The surface this binder covers is mostly helical: a patch near the start of the target chain, where an exposed phenylalanine sits among charged side chains, and a short loop nearby. The target is a TetR-family regulatory protein from Lachnospira, possibly just one domain of it.

Target sequence: MELKNIKINEKSEFTRKCIGEAIVILLKSTDFSRLKISDIVKKAGVSRTTFYKYYTTPYSVLKDYLSLMVSEYIVKGENLGQDKFFNYDHIIFSFNFFDRYAEFFLTLADNKLHSVLFEGINEFMINHLKPDKSISMYKLYSYAGALLNSFLKWEENGKKEKVEDIAVTLEGFIN

The starting design is a 73-residue minibinder: DDDDDDDDEELEDLKYEVYREARKLYRKSKSFDKGLFKRAYKEAKKRYGGHISNKDIARIIAFAARNLKRELR

Computed backbone of the complex, before any changes:
């Protein structure tokens, strides 16, 4: 990637993160159905014009914010390899990585916005992993569901269980 | 109220540039303090013409600090 393109992407990512963070903050005190774009842009510190460069709806902001997290996840996890995605080390990495964004996940769950999360992880499984023909897509769908649901319950229950114990359970279940 | 979006757009580039300068200075000093953001503002302002009210300066600095703190989490 040329240096100029890196600089443009960096500003774009910064702005998109500002807008995504603003929605997460607003959802703590406002129902999703009542969100106004004027409140979002004010909280984000951006113009309405800038919002519409990237988004048409608040729902699309949430999807994009998750996609930014997934992009970071892919980069930080690249040394684990795709074939290790179904193993203990990858599950540990996933839980620890997304725990940094627990507020986002819990806020979406509290607002009954689980669809954003399922759409995002399924898109990731399909588009990023692109398994060869020897691997059933239903294995990937099953892993996505198990990972997401287990992570959400772990966060909702106050993270009482050790991630290591959860990873053993999930690895044994999927494999 | 009605024209706030246009005013915010005019300052958006400066807000981002102050954040970028603060990030650059932080990587060198590893100190997160008010002086960092004042220095970042002065550097970014060199490239930005026009008068900026004290209220807007405070908003720009607060914006940069909030976003750099988020990045460092």
């Amino acid at each position: 990637m040329e240096l100029k393109n890196i600089k443009i992407n960096e500003k774009s990512e910064f702005t998109r993160k500002c807008i995504g963070e603003a929605i997460v903050i607003l959802l703590k005190s406002t129902d999703f159905s009542r969100l106004k774009i004027s409140d979002i842009v004010k909280k984000a510190g951006v113009s309405r014009t800038t919002f519409y460069k990237y988004y048409t709806t608040p729902y699309s902001v949430l999807k994009d914010y998750l996609s930014l997290m997934v992009s970071e996840y892919i980069v930080k996890g690249e040394n684990l390899g795709q074939d290790k995605f179904f193993n203990y080390d990858h599950i540990i990495f996933s839980f620890n990585f997304f725990d940094r964004y627990a507020e986002f996940f819990l806020t979406l769950a509290d607002n009954k916005l689980h669809s954003v999360l399922f759409e995002g992880i399924n898109e990731f499984m399909i588009n990023h992993l692109k398994p060869d023909k020897s691997i059933s897509m239903y294995k990937l769908y099953s892993y996505a569901g198990a990972l997401l649901n287990s992570f959400l319950k772990w966060e909702e229950n106050g993270k009482k269980e050790k991630v290591e114990d959860i990873a053993v359970t999930l690895e044994g279940f999927i494999n | 109220d009605d024209d706030d979006d246009d005013d915010d757009e005019e300052l958006e580039d400066l807000k981002y540039e102050v954040y970028r300068e603060a990030r650059k200075l932080y990587r060198k000093s590893k100190s997160f303090d008010k002086g960092l953001f004042k220095r970042a503002y002065k550097e970014a302002k060199k490239r930005y013409g026009g008068h900026i009210s004290n209220k807007d300066i405070a908003r720009i600095i607060a914006f940069a600090a909030r976003n750099l703190k988020r990045e460092l989490r």

Its helices 1 and 3 face the target, with binder Y16, Y19, F63 and N67 gathered around target F14. Each candidate is compared with the parent sequence, meaning the best design so far. All structures and effects here come from computational prediction, and real binding may differ.

Q: Are D5E and Y19F expected to enhance or reduce affinity?

A: Neither, so the parent sequence stays. Both sit in helix 1. Binder D5 only grazes target V41, S47 and R48, while the longer glutamate hydrogen-bonds to target T49. Binder F19 rests on target F14 just as the tyrosine does, suggesting that the hydroxyl is dispensable.

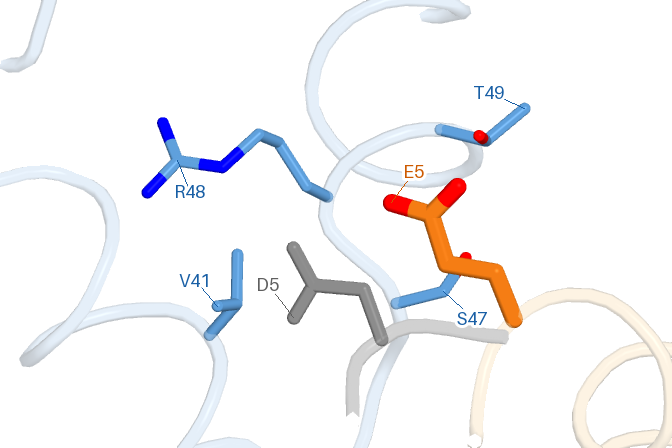
D5E near target V41, S47, R48 and T49, with the old side chain gray, the new one orange and target residues blue. Throughout, dashed lines are the polar contacts of just the one model drawn; the discussion ignores those that don't recur across predictions.

Q: What's the binding verdict on D5G with Y16P?

A: Unfavorable: much weaker predicted binding. Binder D5 has little contact to lose, but Y16 lies against target K11 and F14, and the candidate has no reliable placement on the target. Proline removes that ring and probably disrupts helix 1, which glycine may loosen further.

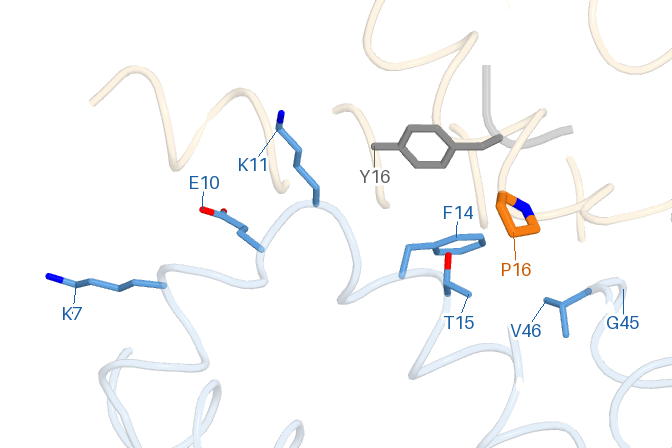
Y16P, with target E10, K11, F14 and T15.

Q: Would Y16Q and R70Q make the binder better?

A: Probably not; it looks far worse. These mutations replace the helix 1 ring on target K11 and F14 and the helix 3 arginine against target E21, and no trustworthy complex emerges. Glutamine suits helices, so lost contacts are a likelier cause than a broken backbone.

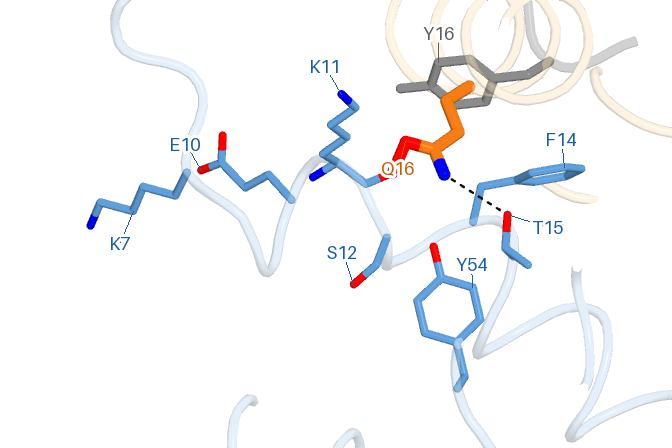
Y16Q, with target E10, K11, F14 and T15.

Q: How do D8A and N67F change binding to the target?

A: They are predicted to boost it, and this candidate becomes the parent sequence. In helix 1, binder D8 only brushes target V46, whereas alanine settles against V46 and S47. In helix 3, binder N67 touches target F14, while the larger, nonpolar phenylalanine also covers K17, C18 and E21.

The binder shifts, bringing its K15 onto target F14 and C18 and taking its F63 off F14. Closer packing plausibly explains the gain, though neither mutation can claim it alone.

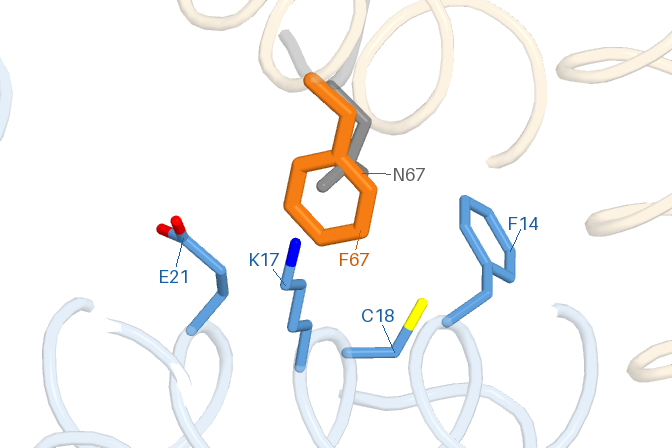
N67F with target F14, K17, C18 and E21, the old binder overlaid on the new pose.

Q: Do R70F and R73G hurt or help binding?

A: They hurt badly in the prediction. In the new parent sequence, binder R70 forms a salt bridge with target E21, and R73, at the tail end of the chain, forms one with target D99. Both replacements keep backbone hydrogen bonds to target R100, and the phenylalanine still lies on R100 and Y101. But the salt bridges vanish and the binder moves, so losing both charges at once may be the problem.

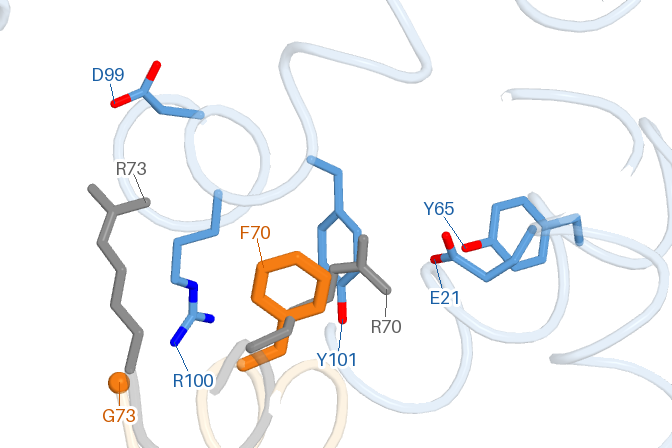
R70F and R73G, with target E21, Y65, D99, R100 and Y101.

Q: Are K15Q and F63Y expected to raise or lower affinity?

A: They are expected to raise it, and both carry forward into the parent sequence. In helix 1, binder K15 lies on target F14 and C18 and hydrogen-bonds to the A44 backbone; glutamine bonds to the target's G45 backbone instead. In helix 3, the ring at 63 keeps target C18 and trades A44 for E21.

Binder E9 also gains salt bridges to target K11 and K53, and A8 moves onto target T49. The benefit may come from this wider resettling, or from removing a positive charge near a lysine-rich surface.

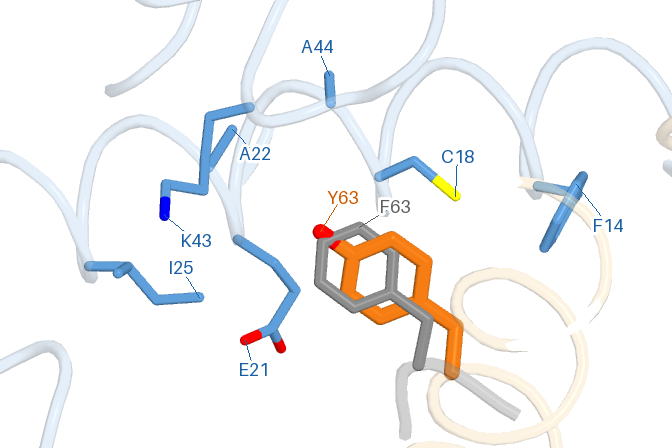
F63Y, with target F14, C18, E21 and A44.

Q: What's the verdict on A8E with F67Y?

A: Unfavorable: weaker predicted binding. At binder position 8, glutamate touches target S47 in place of T49. At 67, tyrosine keeps target F14 and K17 but loses C18 and E21, and binder E9 loses its salt bridges. The added polar bulk may fit poorly at either site.

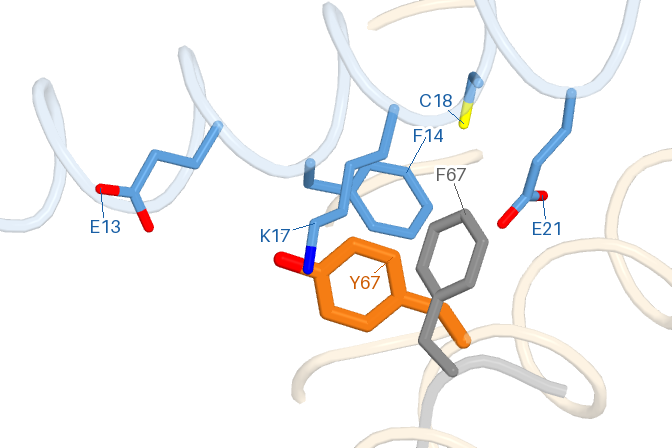
F67Y, with target F14, K17, C18 and E21.

Q: Would D56S and R70L improve the binder?

A: Probably not; it looks about the same. In helix 3, binder D56 hardly reaches target G45, and serine finds no lasting partner. Leucine at 70 gives up the salt bridge to target E21 and a hydrogen bond to Y65, but lies against R100 and Y101. The arginine's charge thus seems dispensable here, with binder R73 still in place.

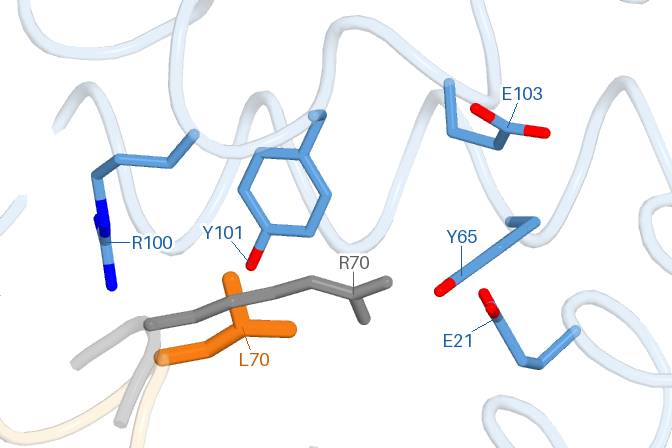
R70L, with target E21, Y65, R100 and Y101.

Q: What do I60W and R73Y do to binding?

A: They leave predicted binding roughly as is. Binder I60, in helix 3, rests on target F14, while tryptophan hydrogen-bonds to the target backbone at A44 and G45. Tyrosine at 73 loses the salt bridge to target D99 and only skims R100. Gains and losses may simply cancel.

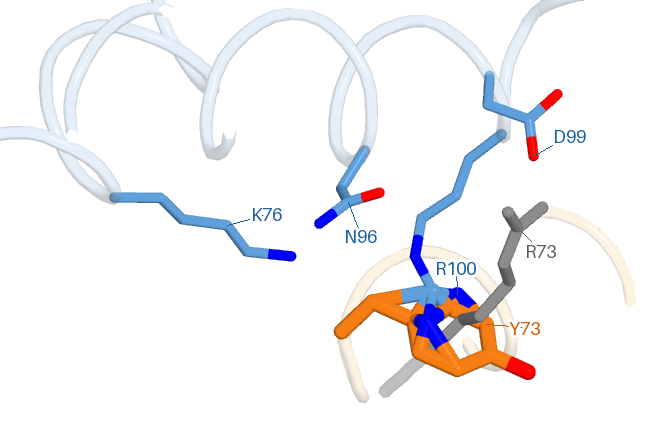
R73Y, with target N96, D99 and R100.

Q: Do F67N and R73Y help or hurt?

A: Neither, according to the prediction. Restoring asparagine at binder position 67 keeps target F14 and K17 but drops C18 and E21, while Y73 touches target R100 without pairing with D99. This cautions against crediting phenylalanine alone for the earlier gain. Binder E9 loses its salt bridges here too, so that loss need not be costly.

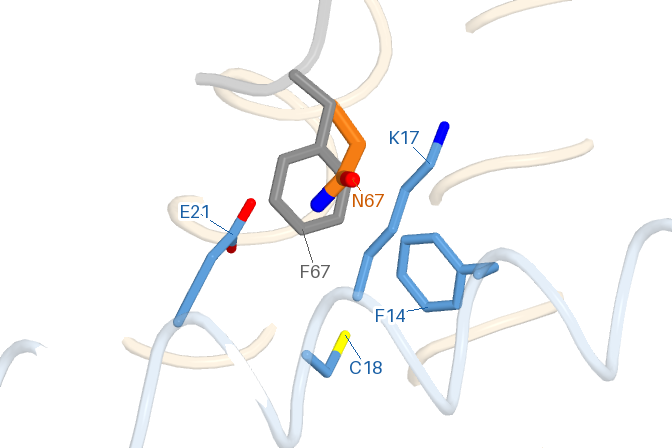
F67N, with target F14, K17, C18 and E21.

Q: Are D56Q and R73Q expected to enhance or reduce affinity?

A: Expected to do neither. Glutamine at binder position 56 loses the aspartate's faint contact with target G45. At 73, it stays against target R100 but gives up D99. Both positions appear to be forgiving edges of the interface.

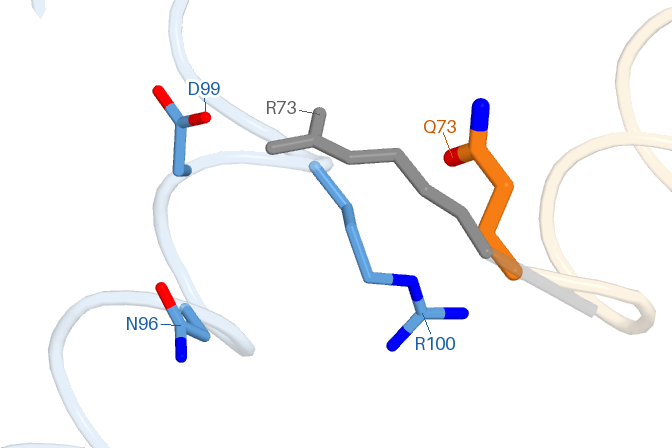
R73Q, with target N96, D99 and R100.

Q: What's the binding verdict on D13T with R59D?

A: Indifferent: no real predicted change. In helix 1, threonine replaces binder D13's salt bridge to target K11 with a hydrogen bond. In helix 3, binder R59 reaches the target's K43 backbone and G45, whereas the short aspartate makes no consistent contact. Binder Y63 picks up target K43 and A44, perhaps compensating.

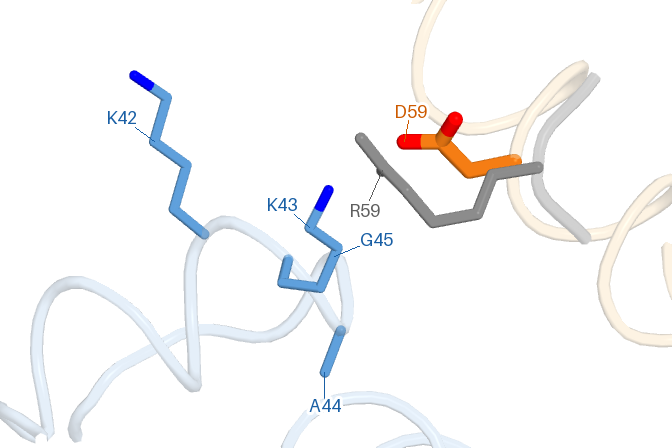
R59D, with target K42, K43, A44 and G45.

Q: Would E12S and Q15F make the binder better?

A: Probably not; it looks worse. Binder E12, in helix 1, hydrogen-bonds to target T15 and Y54 and forms a salt bridge with K53. Serine seems too short for that network, leaving a backbone bond to target G45. Phenylalanine at 15 swaps the glutamine's hydrogen bond to G45 for contact with target F14, which apparently cannot repay the polar losses.

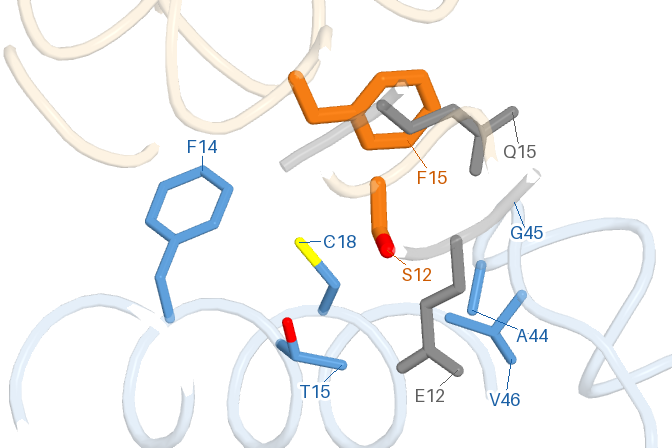
E12S and Q15F with target F14, T15 and G45, the old binder overlaid on the new pose.

Q: How do Y19E and R66Y change binding?

A: They are predicted to erode it severely. Glutamate at binder position 19 no longer holds target F14. In helix 3, binder R66 forms salt bridges with target E21 and E103, whereas tyrosine scarcely reaches E21. The binder shifts, and its Y16 leaves F14 as well. Either the lost ring or the lost charge could be responsible.

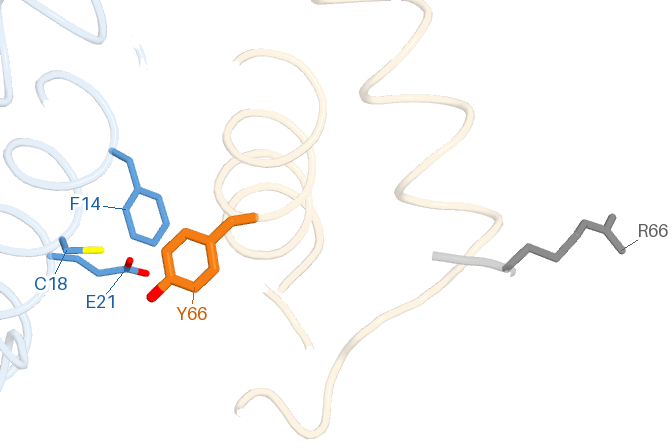
R66Y with target F14, C18 and E21, the old binder overlaid on the new pose.

Q: Do Y16V and R70S hurt or help binding?

A: They are predicted to hurt greatly, leaving no dependable pose. In the parent sequence, binder Y16 hydrogen-bonds to target E10 and lies across K11 and F14, while R70 engages target E21, Y65, R100 and Y101. Both replacements are much smaller. Since position 70 tolerates leucine, suspicion leans toward the lost tyrosine, though serine may also be too small.

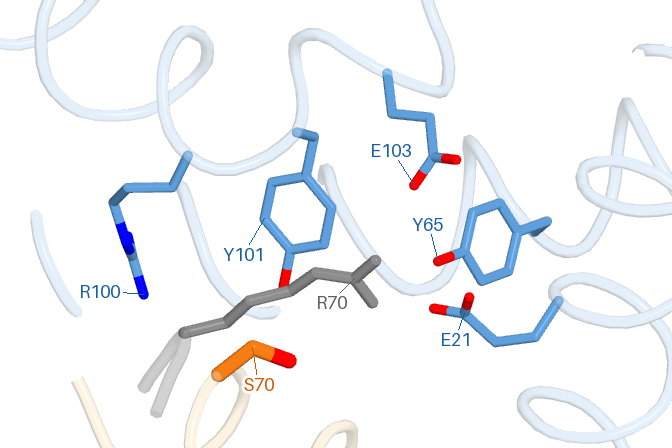
R70S with target E21, Y65, R100 and Y101, the variant overlaid on the earlier design's pose.

The best design overall carries D8A, K15Q, F63Y and N67F. It has a confidently modelled interface and is predicted to bind far better than the starting design.

Final sequence: DDDDDDDAEELEDLQYEVYREARKLYRKSKSFDKGLFKRAYKEAKKRYGGHISNKDIARIIAYAARFLKRELR

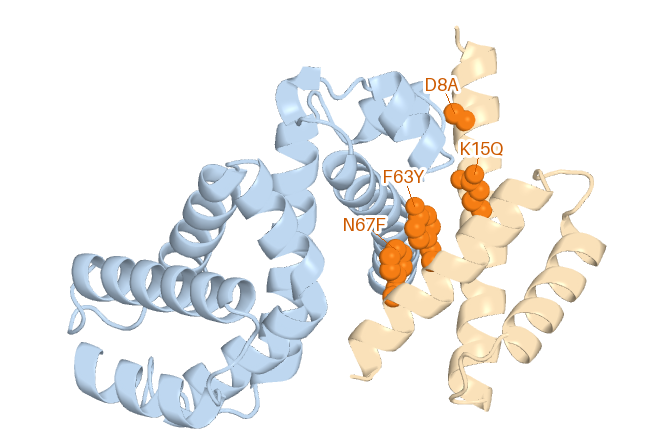
The final complex, with the target pale blue, the binder pale orange and side chains that differ from the start as orange spheres.

So what does this target want? The predictions favor a binder that surrounds target F14 with rings and nonpolar side chains. Keep tyrosine at binder position 16, since every candidate replacing it loses its pose, and an aromatic residue at 19, where phenylalanine also serves. Tyrosine at 63 and phenylalanine at 67 extend the cover over target C18 and E21, although asparagine at 67 is tolerated.

Around that core, the predictions favor a small alanine at binder position 8, glutamate at 12 for target T15, K53 and Y54, glutamine at 15 for the G45 backbone, and arginine at 66 for E21 and E103. Position 70 accepts arginine or leucine against target Y101, and positions 5, 13, 56, 59, 60 and 73 show room for variation.

Avoid proline within helix 1, shortening E12, stripping the ring from 19 along with the charge from 66, or replacing both R70 and R73 at once. Because the mutations all come in pairs, these single-position preferences remain inferences.